The target is an arsenate reductase from Sphingomonadaceae: MTVKVERGIRAGMKATIYHNPRCGTSRNALAILEEAGAVVTIVEYLKTPPSRETLARLYAKAGITPRQGLRVKEPAAAALAGAPDDAILDAMAADPILIERPIVKTEKGVVLARPADKVREVL

The starting binder is a 68-residue minibinder: SEELERLFRLLLRRYGSPEAARRFIREALEAVERVVREAGGSEEEAREAKRRAMRILLRAAAAEAESQ

Co-folded model of the target and the binder:
């Protein structure tokens, strides 16, 4: 039994996933985190919307703009086509269906995990 | 309504004329409808998407006013 060796290395990397359980990509990203043995906090962002400030920090750490985090499959997102980043963040905070998912945060960084395998970039 | 007036005032400041502000709203809603049609959506789906788009615009205008 090699429990002691794994305990030190496996010190429970903390991960937060902004999750939609009805989304296949979001479920696949969660499965990757679980297979990696992360200590996962699940935020169902449609029920507990992140603040504008939280979204801004997530996108900055991910190295993407709010526009790159906009869910373009949402037809209403087309109304934001000419909008500045600040307006996009305000809209996302007010209507979280506009947030592309999943967003995964670990101590190594943040990624918008589309495809889900991008989660490995922050493991 | 106060929400619609707030949006219109924002757009008036941004675009400089009532006609341009009204055109912005019309074109935003037309773009939304076009996305729904191109995805094979129904007229009801288009109306729903336009209602949501209008709510998005109204909420964004309210948020900007509060940051003043």
């Amino acid at each position: 039994m090699t429990v002691k060796v794994e305990r030190g290395i496996r010190a429970g990397m903390k991960a937060t996933i902004y999750h939609n359980p009805r989304c296949g990509t979001s479920r696949n990203a969660l499965a990757i985190l679980e297979e990696a043995g992360a200590v996962v906090t699940i935020v169902e962002y449609l029920k507990t919307p992140p603040s504008r400030e939280t979204l801004a920090r997530l996108y900055a750490k991910a190295g993407i703009t709010p526009r790159q985090g906009l869910r373009v499959k949402e037809p209403a997102a087309a109304a934001l086509a000419g909008a500045p980043d600040d307006a996009i963040l305000d809209a996302m905070a007010a209507d979280p269906i506009l947030i592309e998912r999943p967003i995964v945060k670990t101590e190594k960084g943040v990624v918008l995990a589309r495809p889900a395998d991008k989660v490995r970039e922050v493991l | 309504s106060e929400e619609l007036e707030r949006l219109f005032r924002l757009l008036l400041r941004r675009y400089g004329s009532p006609e341009a502000a009204r055109r912005f709203i019309r074109e935003a809603l037309e773009a939304v409808e076009r996305v729904v049609r191109e995805a094979g959506g129904s007229e009801e789906e288009a109306r729903e998407a336009k209602r949501r788009a209008m709510r998005i615009l109204l909420r964004a205008a309210a948020a900007e006013a509060e940051s003043q």

The site is a mostly helical, largely nonpolar patch of the target, including Pro75, Ala76, Ala78, Ala79, Ala94 and Leu98, with the charged Asp95 in a loop. The binder meets it with its second and third helices. Below, residues numbered above 70 are always the target's, and the rest are the binder's. All structures are computed, and each change in binding reflects how a structure prediction model rates that variant's interface, not a measurement. Each step edits the baseline, the best design so far.

What happens with phenylalanine in place of the binder's Val32, which lies in the second helix against the target's Pro75, Ala76, Ala78 and Ala79? The edit is predicted to diminish binding, and the starting design remains the baseline. The model cannot place the variant with confidence. Valine already sits close against these small side chains, so an aromatic ring probably lacks room.

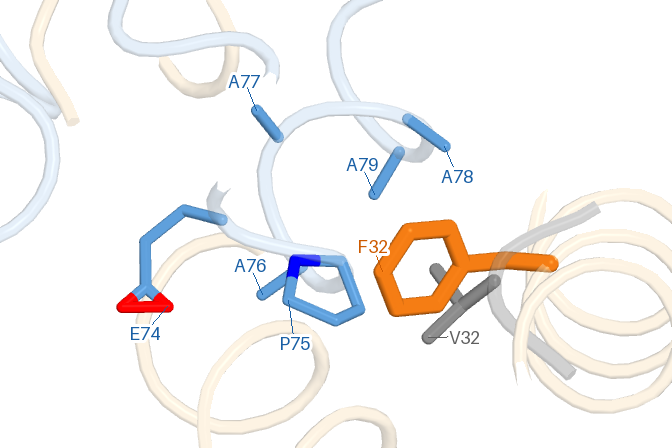
Phenylalanine in place of Val32, laid onto the earlier pose near Pro75, Ala76, Ala78 and Ala79, with the old side chain gray, the new one orange and target residues blue. Each close-up shows one of several predicted models, with close polar atoms joined by dashes; the text goes by what most predictions agree on, which may be fewer bonds.

How does the binder fare with glycine in place of Phe24, a second-helix residue that only grazes the target's Ala79? This variant outperforms in silico and becomes the baseline. Gly24 has no lasting contact with the target. Elsewhere, Arg52 gains a salt bridge to Glu74 and packs against Asp95, while Ala28 leaves Ala79 and Ala53 loses its packing on Ala76. Removing the ring may let the helices settle differently, though the contacts do not establish the cause.

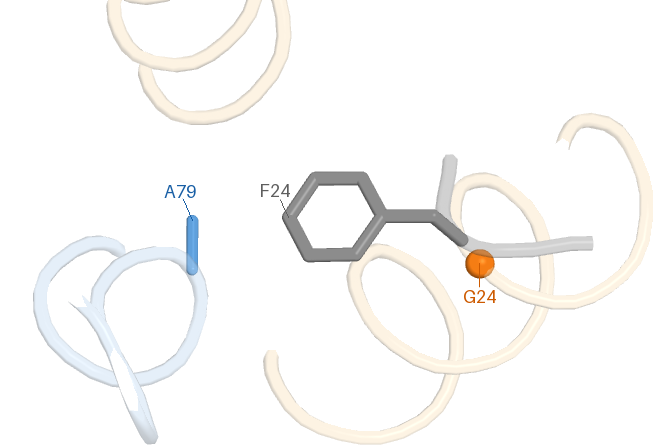
Glycine in place of Phe24, with the target's Ala79.

What comes of alanine in place of Val35, which rests on the target's Pro75 from the second helix? Predicted binding diminishes sharply, and the edit is dropped. No reliable pose emerges. A plausible reading is that this baseline depends on valine's branched side chain to cover the proline ring.

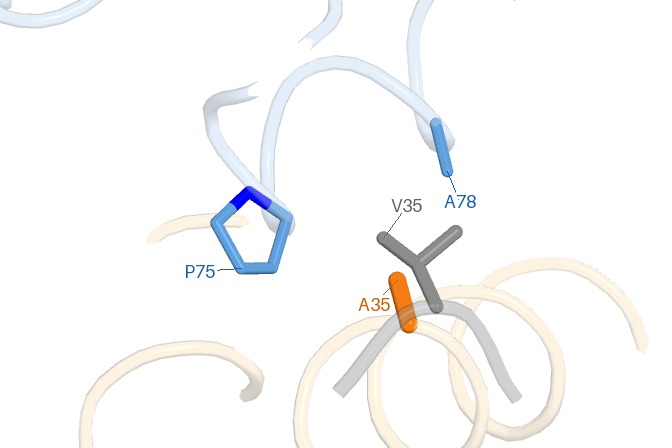
Alanine in place of Val35, with the target's Pro75 and Ala78.

What about lysine in place of Leu57, a third-helix residue in contact with the target's Ala79? The variant underperforms badly in silico and is set aside. Its position on the target is uncertain. Alanine's methyl group offers nothing to a charged amine, so lysine probably trades a nonpolar contact for a charge that is costly to bury.

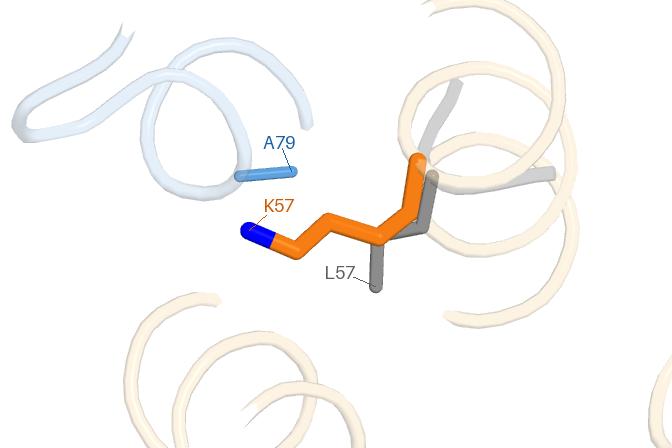
Lysine in place of Leu57, with the target's Ala79.

How does valine do in place of Ala49, which sits in the third helix and brushes the target's Pro75 and Ala76? It is predicted to diminish binding greatly, so alanine stays. The model finds no convincing arrangement for the pair. A light contact need not mean spare room, and the added bulk may crowd either the target or the binder's neighboring helix.

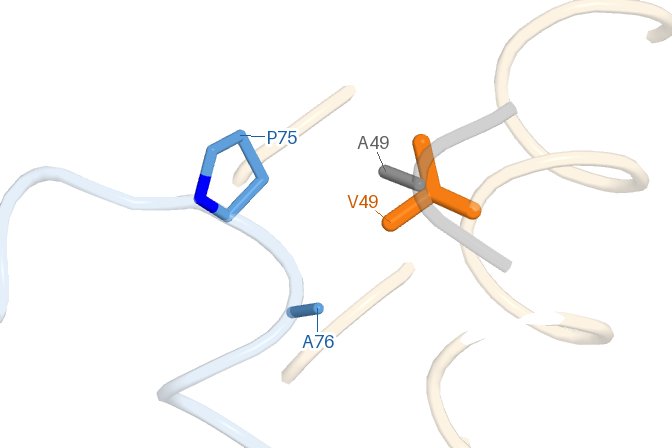
Valine in place of Ala49, with the target's Pro75 and Ala76.

What follows from tryptophan in place of Ile56, the third-helix residue nestled against the target's Ala76, Leu80 and Leu98? In silico, the variant underperforms by a wide margin, and the baseline holds. No dependable pose is found. Tryptophan is nonpolar enough for these neighbors, but its broad, rigid rings are probably too large for the space.

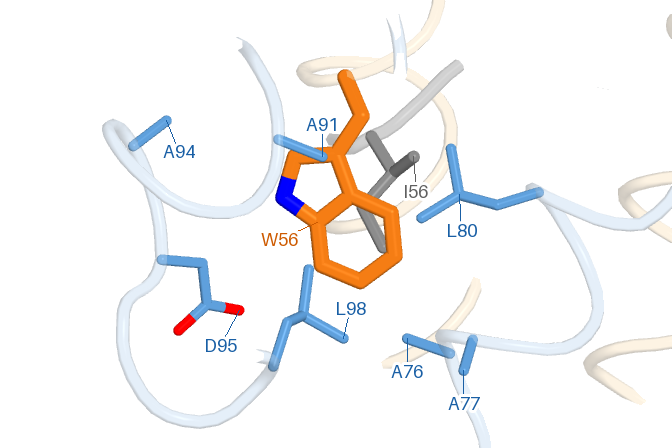
Tryptophan in place of Ile56, with target residues including Ala76, Leu80 and Leu98.

What is the effect of isoleucine in place of Ala31, a second-helix residue just within reach of the target's Ala78? Binding is predicted to diminish steeply, and the edit is discarded. The model cannot settle on a placement, so contacts give no explanation. Crowding at the edge of the interface is one possibility.

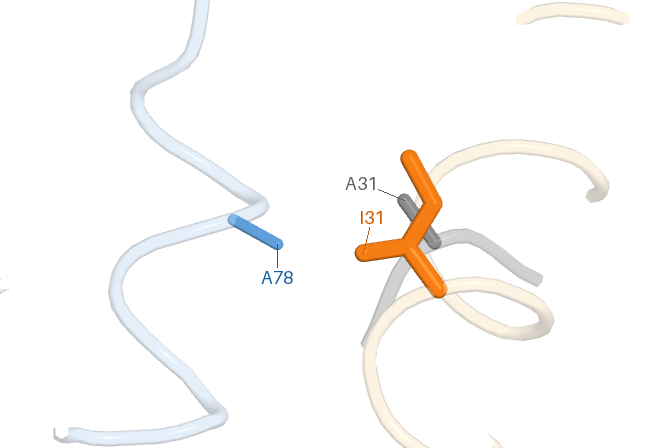
Isoleucine in place of Ala31, with the target's Ala78.

What happens with alanine in place of Val36, which meets the target's Pro75 from the second helix? The edit is predicted to boost binding and joins Gly24 in the baseline. Ala36 still touches Pro75, and Ala49 now packs against it too. The smaller side chain may let the proline sit deeper between the two helices.

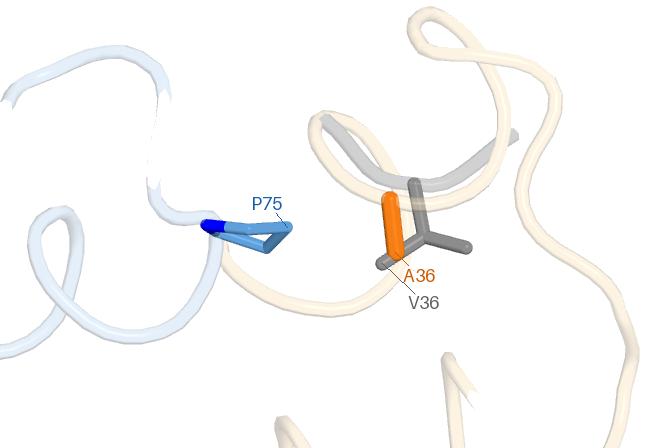
Alanine in place of Val36, with the target's Pro75.

How does phenylalanine fare in place of Ile56, which now contacts the target's Ala76, Ala79, Leu80, Ala91 and Leu98? It underperforms heavily in silico, and isoleucine is retained. As with tryptophan, the pose is unresolved. Together, the two results suggest that this hollow suits a compact aliphatic side chain better than a flat ring.

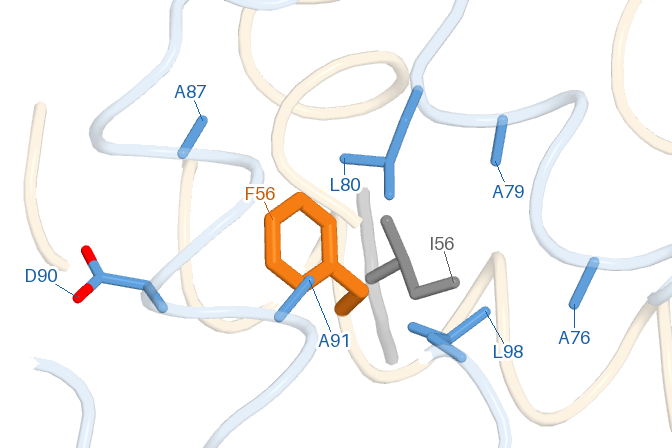
Phenylalanine in place of Ile56, laid onto the earlier pose among target residues including Ala76, Leu80 and Leu98.

What comes of combining proline in place of Ala28, lysine in place of Ala39 and tyrosine in place of Gly41? The first two positions lie in the second helix and the last in the following loop, and none touches the target consistently. The combination outperforms in silico, and all three edits enter the baseline. Pro28 contacts Ala79, Lys39 lies along the target's Lys73, and Tyr41 hydrogen-bonds to the Lys73 backbone while leaning on Pro75. Ile56 lets go of Ala91. The wider footprint probably helps, but no single edit can be credited.

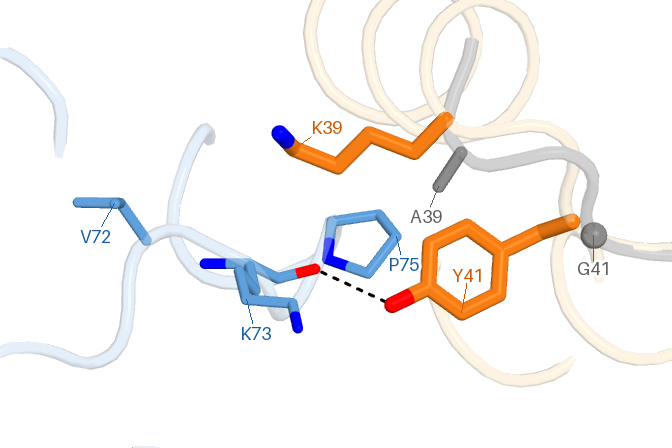
Tyrosine in place of Gly41 and lysine in place of Ala39, with the target's Val72, Lys73 and Pro75.

What about glycine in place of Val32, still seated against the target's Pro75, Ala76, Ala78 and Ala79? A large drop in binding is predicted, so valine stays. Gly32 only skims Pro75 and Ala78. Although Ala53 regains its packing on Ala76, Tyr41 loses its hydrogen bond and Arg59 loses contact with Asp90. Glycine likely leaves a gap where phenylalanine was too bulky, pointing to a need for intermediate size.

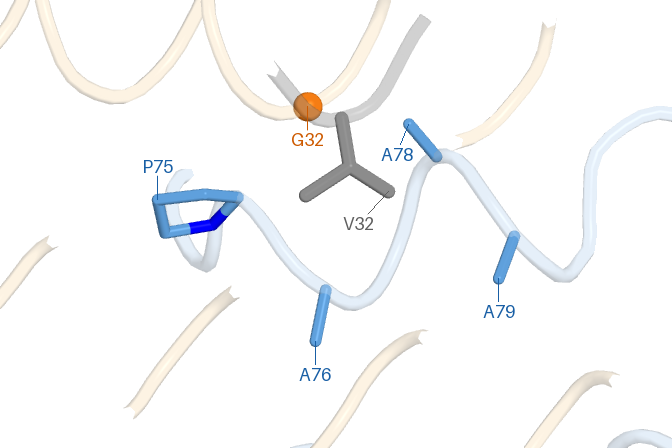
Glycine in place of Val32, with the target's Pro75, Ala76, Ala78 and Ala79.

How does the present baseline respond to alanine in place of Val35, which still rests on the target's Pro75? Predicted binding is essentially unchanged, and the edit is not adopted. Ala35 keeps touching Pro75, and Lys39 reaches it too, while nearing the like-charged Arg71. Tyr41's hydrogen bond and Ala49's contact with Pro75 disappear. The same edit was very costly earlier, so the residues introduced since may now share the work of covering the proline.

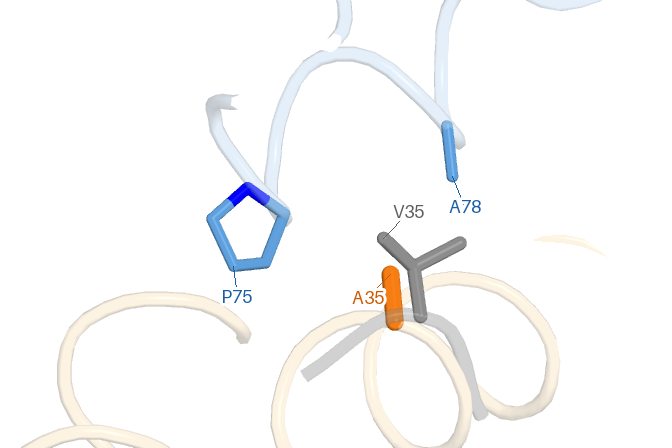
Alanine in place of Val35, with the target's Pro75 and Ala78.

What if alanine in place of Val35 comes with glycine in place of Ala53 and isoleucine in place of Ala60? Val35 contacts the target's Pro75, while in the third helix Ala53 grazes Ala76 and Ala79, and Ala60 has no regular partner. The variant performs about level with the baseline in silico, and none of its edits is kept. Ala35 and Gly53 preserve their predecessors' contacts, and Ile60 reaches Ala87. The shifts of the previous step recur, and Lys39 also hydrogen-bonds to the Lys73 backbone. Since Ala35 alone was also neutral, the other two edits seem to add little as a pair.

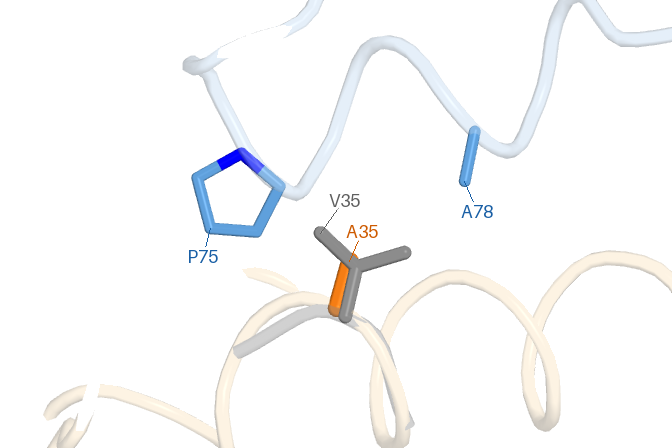
Alanine in place of Val35, one of this step's edits, with the target's Pro75 and Ala78.

What is the effect of methionine in place of Arg59, which lies in the third helix against the target's Asp90 and Ala94? It is predicted to diminish binding, and arginine remains. Met59 keeps both contacts and adds Ala91, which Ile56 also regains, but Tyr41's hydrogen bond and Ala49's packing on Pro75 are lost. Those same losses were tolerated in the previous two steps, so a likelier cause is removing the positive charge near Asp90, even though no salt bridge is modelled there.

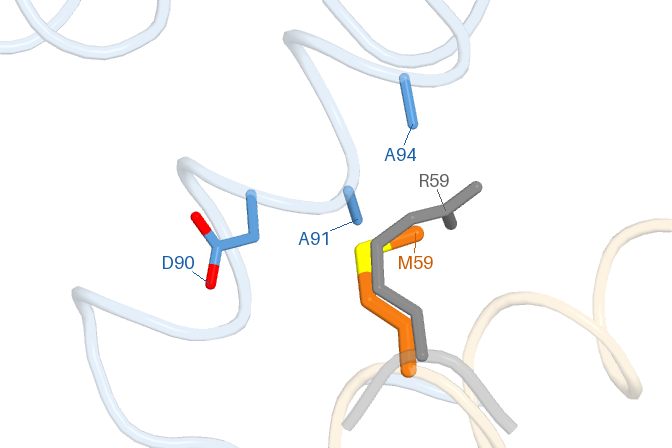
Methionine in place of Arg59, with the target's Asp90, Ala91 and Ala94.

How does leucine do in place of Ala49, now packed against the target's Pro75? The variant strongly underperforms in silico and is not carried forward. It has no trustworthy pose. Valine fared similarly here, which suggests that the space beside the proline holds little more than a methyl group.

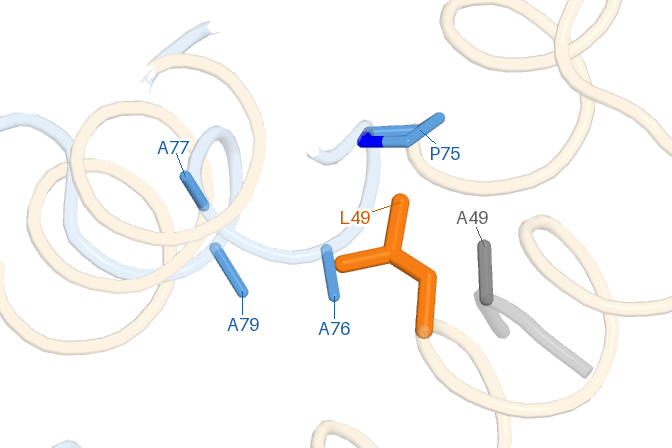
Leucine in place of Ala49, laid onto the earlier pose near the target's Pro75 and Ala76.

What follows from aspartate in place of Glu3, a first-helix residue with no sustained target contact? The edit is predicted to leave binding much as it is, and the baseline stands. Asp3 makes no steady contact either. Shortening a side chain away from the site while keeping its charge probably changes little at the interface.

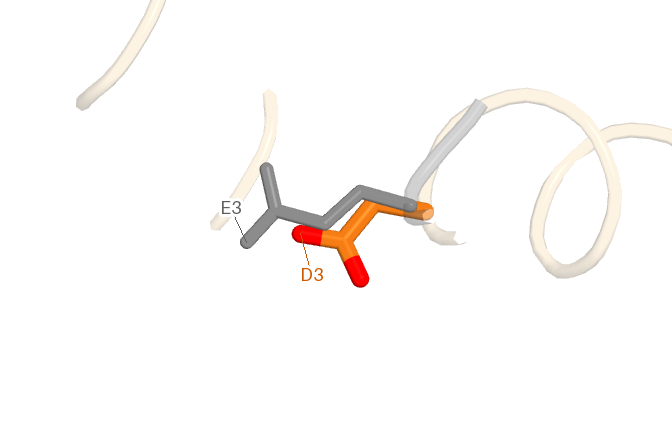
Aspartate in place of Glu3, with no target residue close enough to draw.

The best design overall carries Gly24, Pro28, Ala36, Lys39 and Tyr41. It far outperforms the start in silico, and its interface is predicted with confidence. Its sequence is: SEELERLFRLLLRRYGSPEAARRGIREPLEAVERVAREKGYSEEEAREAKRRAMRILLRAAAAEAESQ

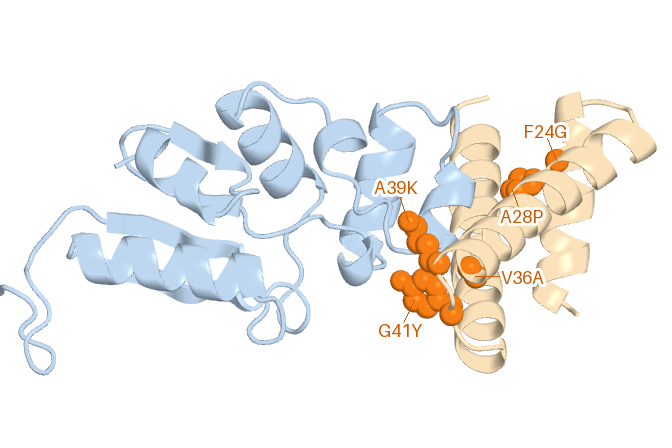
The whole final complex, with the target pale blue, the binder pale orange and side chains that differ from the start as orange spheres.

For this target, the predictions favor a closely fitted nonpolar surface around its Pro75, Ala76 and Ala79. On the binder, position 32 suits a medium branched side chain such as valine, and position 56 suits isoleucine, which also reaches Leu80 and Leu98. Alanine is favored at 36 and 49, beside Pro75. Valine is the safer choice at 35, where alanine is tolerated only in the later design. At the rim, Arg52 forms a salt bridge with Asp95, and arginine is preferred to methionine at 59, near Asp90. Glycine is favored over phenylalanine at 24, and Pro28, Lys39 and Tyr41 are favored as a group, extending the interface to Lys73. The predictions argue against aromatic rings at 32 or 56, glycine at 32, added bulk at 31 or 49, and lysine at 57.